# An antibody Fv against a Bacillaceae recombinase family protein

The binder covered a helix, the loop that follows it and several neighbouring strands on a recombinase family protein from Bacillaceae, or possibly one domain of that protein. This surface mixed exposed methionine and phenylalanine side chains with lysine, arginine and aspartate. All structures and changes in binding described here came from computational prediction, not from laboratory measurement.

Target sequence: MKKKMKAVGYVSVIKKYAKSKEHQKVMQGFQLLCDKKGWELVEIYEDKKESSKDPTPEMARMFREVSMNKDSDIEITIHYAFGGYMVNQKKQDTVSNL

Starting Fv: VH: QVQLVQSGAEVKKPGASVKVSCKASGYTFTKYGMHWVRQAPGQGLEYMGWINRKGDDTNYAQKFQGRVTMTRDTSISTVYMEVRRLRSDDTAVYYCATYLNTGDVWGQGTLVTVSS VL: DIVMTQSPSSLSASVGDRVTITCRASQNIIYYLHWYQHEPGKAPKLLIYAAKKLEGGVTSRFSGSGSGTDFTLTISTLQPEDFATYYCLQDIRTIYTFGGGTKVDIK

Backbone model:
Amino acid sequence: MKKKMKAVGYVSVIKKYAKSKEHQKVMQGFQLLCDKKGWELVEIYEDKKESSKDPTPEMARMFREVSMNKDSDIEITIHYAFGGYMVNQKKQDTVSNL
Amino acid sequence: QVQLVQSGAEVKKPGASVKVSCKASGYTFTKYGMHWVRQAPGQGLEYMGWINRKGDDTNYAQKFQGRVTMTRDTSISTVYMEVRRLRSDDTAVYYCATYLNTGDVWGQGTLVTVSS
Amino acid sequence: DIVMTQSPSSLSASVGDRVTITCRASQNIIYYLHWYQHEPGKAPKLLIYAAKKLEGGVTSRFSGSGSGTDFTLTISTLQPEDFATYYCLQDIRTIYTFGGGTKVDIK
């Protein structure tokens, strides 16, 4: 039985755009990317902010639970920013833009 | 009170081994792995490696591969780090550390002196 | 391995000065960059994680900036208790690496 690598996504969005079609495509894009790569998407950490300077508590939670926790079984983190997905594959020790 | 308490200072001769203990309290020991970091006199911090929460997986920096062994004993909430074939440049303060959801936690450090 | 290059290796500044310390990664580390303070005789202390995020209980005089390969720690108004050595750390790879450190001496 082939074991899928587990992934999480991160995105922040200004709250007034959180229900836009463009943002919905971004959210769907995490799953589409994971399907294409054969990864299991476990969670998308999403910060909904009033302004670009607002705190990002979901990014902080992702770092505490996944990035700074080497015991996490999450192998892939996918960061969406400025029109693209940046992929970190910890066990392959690689970072790529997609 | 979250705490990592390390074993006391040690003096060793070149070629010997040292095993430093790190006892955890105040958190769920089995939820977190343990990192080890050292600092030689007059030098910067140097990452040594990590043991997972179950104790069945380890990662060692290349410099330490083959000389370092990390183990854990869940029954006494303790992690061990052993350095074999000690050299004088292994003289350092050795720290255990973990990152909890509430913040980082470090042991007080253990000075290991290697001298002839 | 990812090499983390800190600059400067040491500096002297007066209380009240603005201090800037830089860290450059040999590869893109996104924002998997953390800053630690290390006072002689104490354990290291996390100040900033994820390049820009202030650790709980850390004074807001500390701030972080940057992404990708170039990162900066800023101390806005240097205080006597800020005498220490500062380290960046990457955790994007399986084996973490520290920068060489920046010793801050207060005049």

Binder residues carry the prefix H: or L: for the heavy or light chain, and target residues have no prefix. Numbering is sequential along each chain and follows no antibody scheme.

In the starting model, the light chain lay across the helical face formed by Met59, Ala60, Phe63, Arg64, Ser67 and Met68, and reached strand residues including His79, Asn88, Asp93 and Val95. The heavy chain met the loop residues Lys70 and Asp71, along with Arg64 and Met68. Each trial made one substitution in the reference, meaning the best design up to that point, and was compared with it.

## Trial 1: H:Gly33Arg

H:Gly33, in CDR-H1, formed a hydrogen bond from its backbone to Asp71. With arginine here, the design came out far behind in the prediction. The model could no longer place the Fv with confidence. Arginine might seem a natural partner for an aspartate, but there was probably no room for it where the backbone came so close to the target.

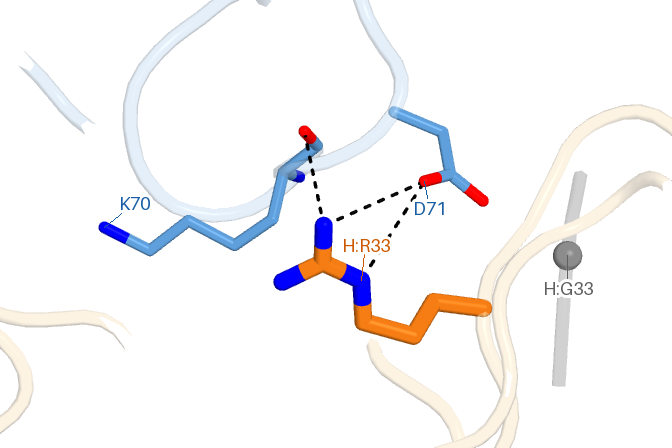
H:Gly33Arg near Lys70 and Asp71, with the old residue in gray, the new one in orange and target residues in blue. Each close-up shows one of several predicted models, with close polar atoms joined by dashes; the description keeps to bonds found in a majority of the models.

## Trial 2: H:Gly103Leu

H:Gly103, in CDR-H3, only grazed Arg64. The leucine variant ranked lower and yielded no reliable binding arrangement. So little contact hardly explains the result, though the glycine may have allowed a loop shape that leucine disturbed.

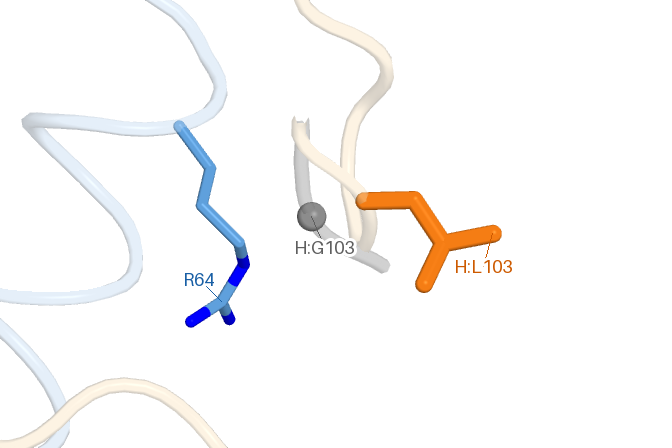
H:Gly103Leu beside the target's Arg64.

## Trial 3: L:Tyr49Arg

The framework residue L:Tyr49 rested against Ala60, Phe63, Arg64 and Met68. Replacing it with arginine sent the design far lower in the ranking. The complex became uncertain, plausibly because a ring suited to this largely nonpolar patch had given way to a positive charge next to Arg64.

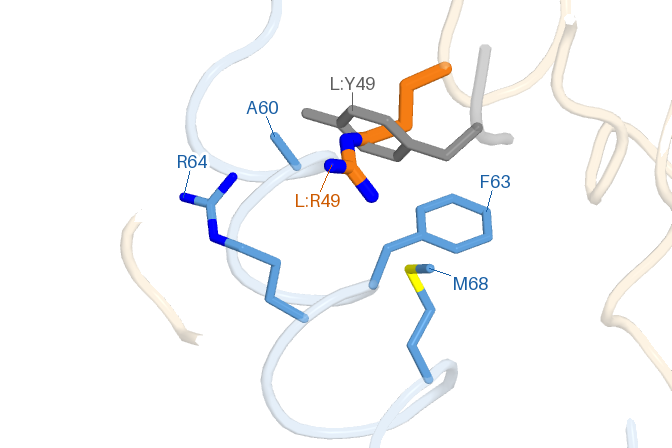
L:Tyr49Arg with Ala60, Phe63, Arg64 and Met68.

## Trial 4: H:Gly33Ala

Alanine added just a methyl group to H:Gly33, whose backbone bonded to Asp71. This variant ranked far lower, with no dependable placement on the target. Together with the arginine result, this suggested that the site needed glycine itself, either for close approach or for its backbone freedom.

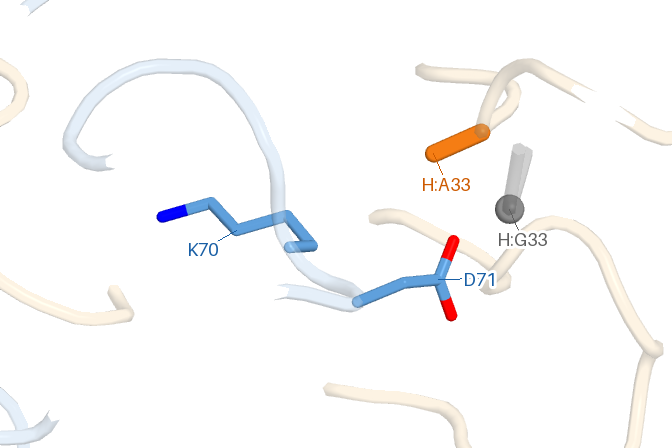
H:Gly33Ala near Lys70 and Asp71.

## Trial 5: L:Tyr31Lys

L:Tyr31, in CDR-L1, lay against Met59 and Phe63. Lysine came out ahead in the prediction, and this design became the reference. The new side chain kept the contact with Met59 but not with Phe63. The contacts do not explain the gain, although a flexible lysine could rest its hydrocarbon stem on methionine while leaving its charge in water.

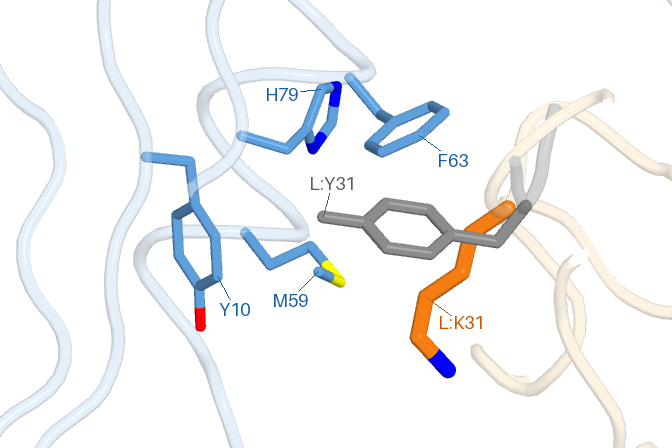
L:Tyr31Lys among Tyr10, Met59, Phe63 and His79.

## Trial 6: L:Thr94Tyr

L:Thr94, in CDR-L3, was hydrogen bonded to Lys70 and Asp93 through its backbone, and also bonded to Asp93 through its side chain and to the backbone of Lys90. Tyrosine left the design far behind in the prediction. No trustworthy complex emerged. The large ring probably could not fit where a short side chain had let the loop make these bonds.

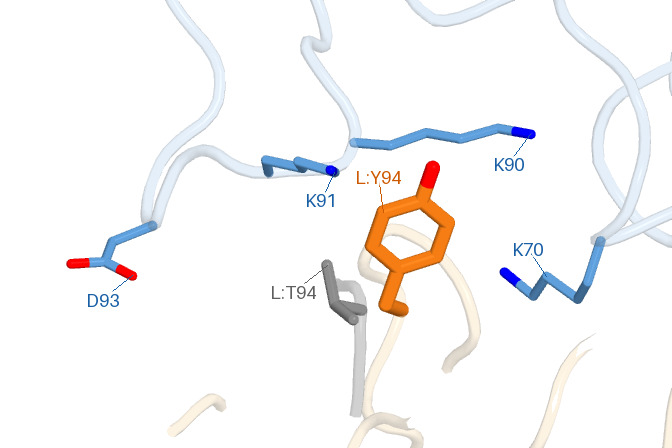
L:Thr94Tyr with Lys70, Lys90, Lys91 and Asp93.

## Trial 7: L:Tyr49Leu

Leucine replaced the ring of L:Tyr49, which covered Ala60, Phe63, Arg64 and Met68. The design ranked lower than the reference. Leucine touched the same residues, but L:His34 lost Met68 and L:Lys53 lost its hydrogen bonds to Thr56. Meanwhile L:Ala50 reached Met59 and L:Asp91 bonded to Ser67. Nonpolar character alone was apparently insufficient, and the shape of tyrosine may have helped seat its neighbours.

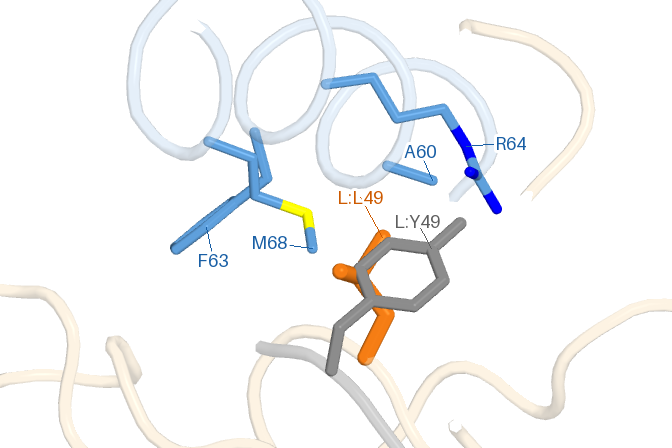
L:Tyr49Leu against Ala60, Phe63, Arg64 and Met68.

## Trial 8: L:His34Thr

In the reference, L:His34 of CDR-L1 was in contact with Met68. The threonine variant came out far behind in the prediction, and its position on the target was unresolved. A shorter, branched side chain may have left a gap beside the methionine or given the surrounding loops less support.

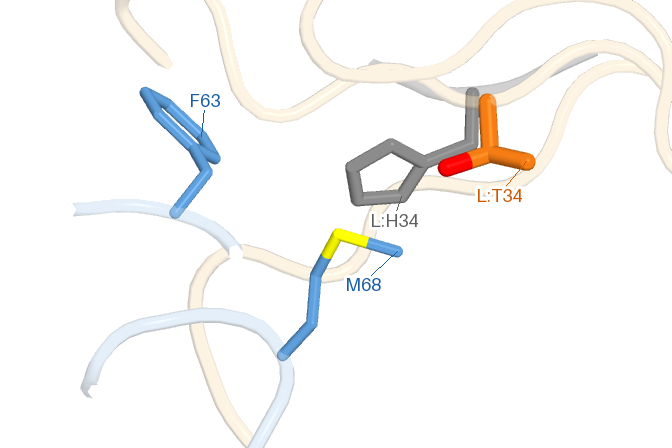
L:His34Thr near Phe63 and Met68, with the variant laid onto the earlier design's pose.

## Trial 9: H:Arg53Lys

H:Arg53, in CDR-H2, lay against Asp71 and bonded to it through its backbone. Lysine ranked higher and joined L:Lys31 in the new reference. Both interactions with Asp71 remained, while L:Ile30 lost touch with Val95. Lysine preserved a positive charge near the aspartate with a slimmer tip, but the contacts give no clear reason for its advantage.

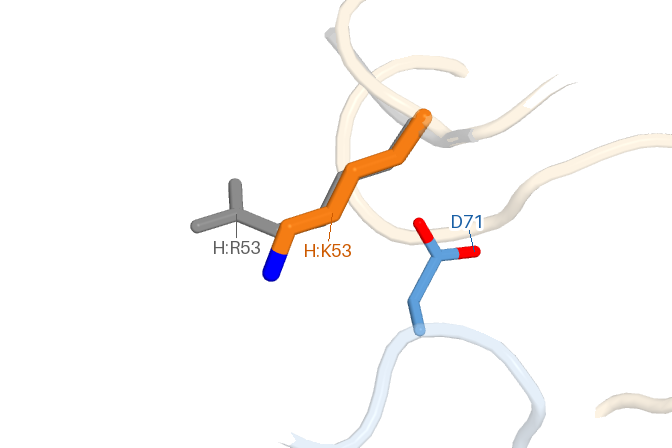
H:Arg53Lys beside the target's Asp71.

## Trial 10: H:Asn101Pro

H:Asn101, in CDR-H3, made only glancing contact with Arg64 in the reference. With proline, the design ranked about level, and the reference stood. The proline backbone accepted a hydrogen bond from Arg64, and L:Tyr49 gained a bond to the same arginine. The loop evidently tolerated a rigid residue, and the asparagine side chain seemed to contribute little.

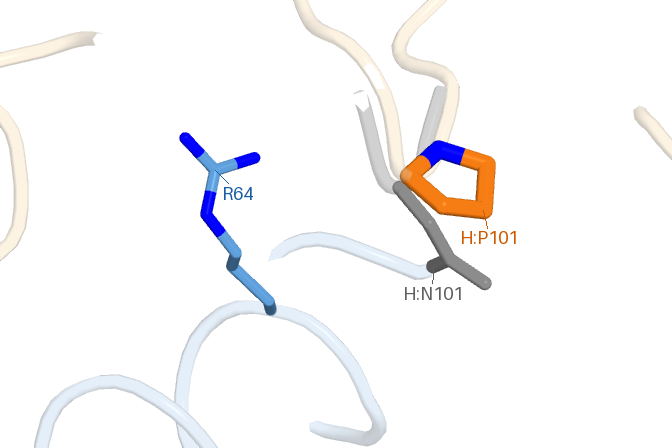
H:Asn101Pro beside the target's Arg64.

## Trial 11: L:Ile92Gly

L:Ile92, in CDR-L3, sat against the strand residues Asn88 and Val95. Changing it to glycine produced a design that ranked far lower. The model found no convincing way to dock it. Removing the side chain probably sacrificed nonpolar contact with the strands and may also have loosened the loop.

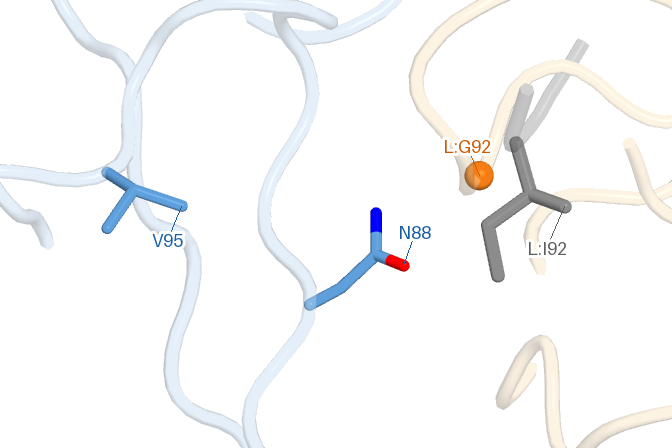
L:Ile92Gly with Asn88 and Val95.

## Trial 12: H:Trp50Val

The broad ring of H:Trp50, in CDR-H2, lay against Lys70 and Asp71. Valine came out far behind in the prediction, leaving the binding geometry in doubt. Tryptophan offers a flat face on which a long lysine side chain can rest, and valine was probably too small to provide that support.

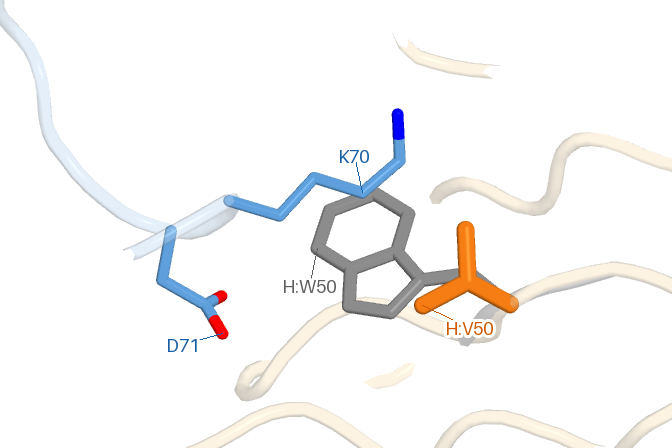
H:Trp50Val near Lys70 and Asp71, with the variant laid onto the earlier design's pose.

## Trial 13: L:Asp91Asn

L:Asp91, in CDR-L3, brushed Ser67 and Met68. The asparagine variant came out ahead in the prediction and became the reference, retaining both earlier lysine substitutions. L:Asn91 formed a hydrogen bond to the backbone of Ser67. Elsewhere, L:Ile30 regained Val95, L:His34 touched Phe63 and L:Tyr49 bonded to Arg64, while the salt bridge between L:Glu55 and Arg64 disappeared.

An amide can donate a hydrogen bond to a backbone carbonyl, which a charged aspartate cannot. That ability, and the removal of a charge beside Met68, probably accounted for the gain.

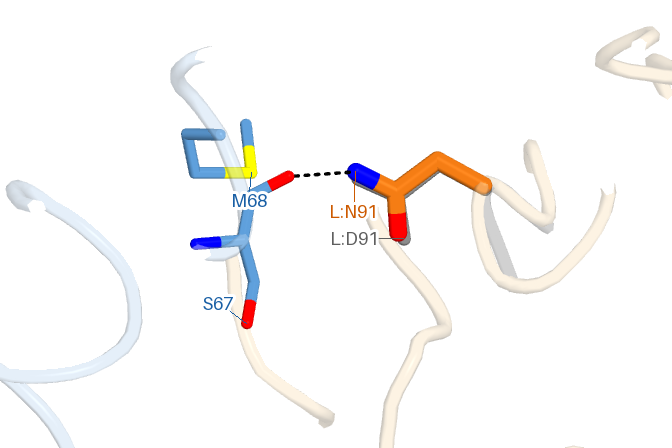
L:Asp91Asn with Ser67 and Met68.

## Trial 14: L:Tyr49His

L:Tyr49 now had a hydrogen bond to Arg64 as well as its packing against Ala60, Phe63, Arg64 and Met68. Histidine at this position ranked lower. It bonded to the backbone of Ala60 and still touched Phe63 and Met68, but it lost Arg64, and L:Ile30 slipped from Val95. Taken with arginine and leucine, the result suggested that the full, uncharged tyrosine ring fitted this patch best.

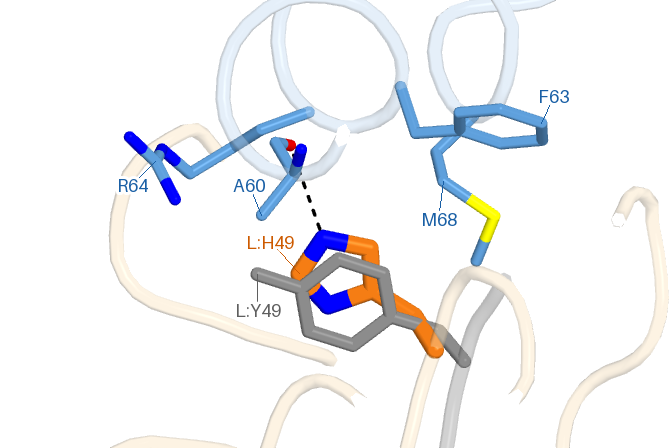
L:Tyr49His against Ala60, Phe63, Arg64 and Met68.

## Trial 15: L:Ala50Gly

The methyl group of L:Ala50, in CDR-L2, touched Phe63. Glycine came out roughly even in the prediction and was not carried forward. It made almost no contact with Phe63, but L:Lys31 reached that ring and L:Asn91 gained a further bond to Ser67. These adjustments may have offset the small loss.

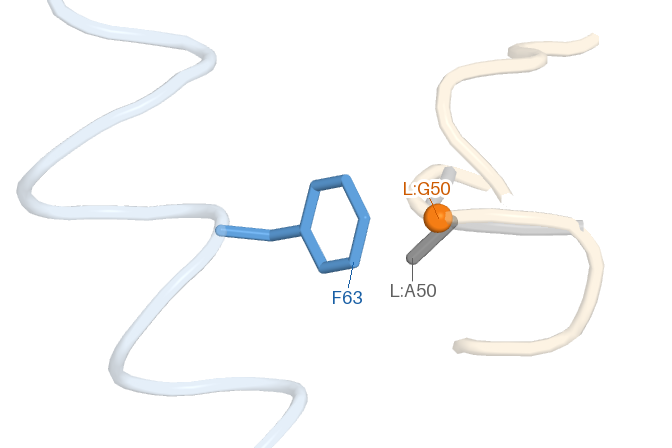
L:Ala50Gly beside the target's Phe63.

## Trial 16: L:Thr94Asn

In this reference, L:Thr94 bonded to Lys70 through its backbone and to Asp93 through both backbone and side chain. With asparagine, the design came out behind in the prediction. The new residue kept the backbone bond to Lys70, added a side-chain bond to it and lay against Lys70 and Lys90, but no longer bonded to Asp93.

H:Asn59 also lost its bond to Lys70, and both L:Ile30 and L:Ile92 left Val95. New contacts from H:Asn101 and L:Glu55 to Arg64, and from L:Tyr32 to Asn88, did not compensate. As with tyrosine, the likely lesson was that the compact threonine held CDR-L3 against the strands better than a larger residue.

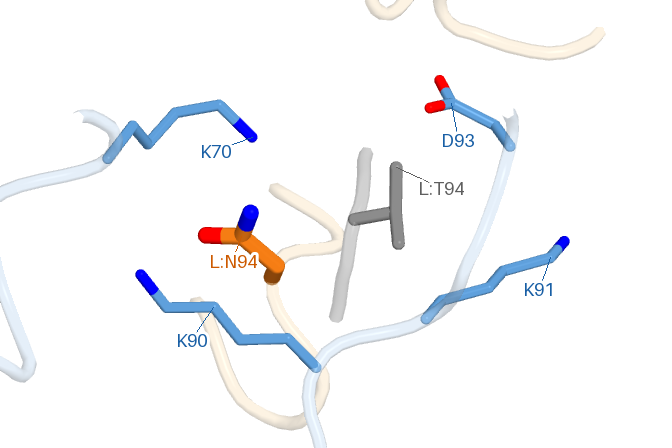
L:Thr94Asn with Lys70, Lys90, Lys91 and Asp93.

## Trial 17: L:Lys53Asn

L:Lys53, in CDR-L2, rested on Ala60. Asparagine ranked about the same, so the reference was kept. The contact with Ala60 persisted, and neighbouring L:Lys52 touched Thr56. Neither the length nor the charge of lysine seemed essential here.

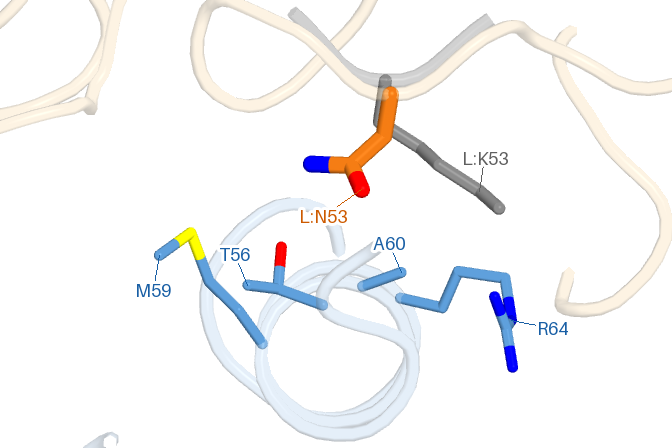
L:Lys53Asn among Thr56, Met59, Ala60 and Arg64.

## The resulting design

The best design was the reference from trial 13, carrying H:Arg53Lys + L:Tyr31Lys + L:Asp91Asn. It ranked far higher than the starting Fv, and its interface was predicted with confidence.

Final Fv: VH: QVQLVQSGAEVKKPGASVKVSCKASGYTFTKYGMHWVRQAPGQGLEYMGWINKKGDDTNYAQKFQGRVTMTRDTSISTVYMEVRRLRSDDTAVYYCATYLNTGDVWGQGTLVTVSS VL: DIVMTQSPSSLSASVGDRVTITCRASQNIIKYLHWYQHEPGKAPKLLIYAAKKLEGGVTSRFSGSGSGTDFTLTISTLQPEDFATYYCLQNIRTIYTFGGGTKVDIK

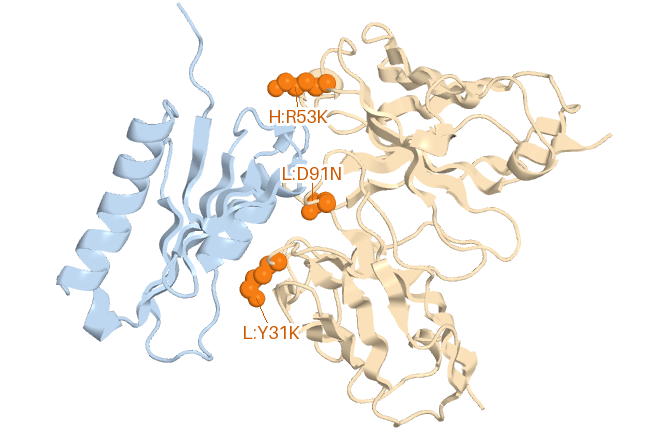
The whole final complex, with the target in pale blue, the binder in pale orange and the side chains that differ from the start as orange spheres.

## What this target wants from a binder

On the helix, the predictions favored rings against the patch around Phe63 and Met68: tyrosine at L:49 and histidine at L:34. They preferred a neutral hydrogen-bond donor at L:91, facing the Ser67 backbone, and lysine over tyrosine at L:31, beside Met59.

At Lys70 and Asp71, they favored glycine at H:33, the broad face of tryptophan at H:50, and lysine over arginine at H:53. On the strands, they favored the nonpolar bulk of isoleucine at L:92, against Asn88 and Val95, and a compact threonine at L:94, bonded to Asp93. L:Ile30, L:Tyr32 and L:Arg93 also contacted the strands, and H:His35, H:Asn59 and L:Tyr96 met Lys70, but none of these was varied.

The predictions disfavored adding bulk at H:33, H:103 or L:94, shrinking H:50, L:34 or L:92, and replacing L:Tyr49, especially with a positive charge next to Arg64. H:101, L:50 and L:53 tolerated the substitutions tried. Additional hydrogen bonds or salt bridges did not reliably raise the ranking, and predicted binding appeared to depend more on preserving a close fit across helix, loop and strands together.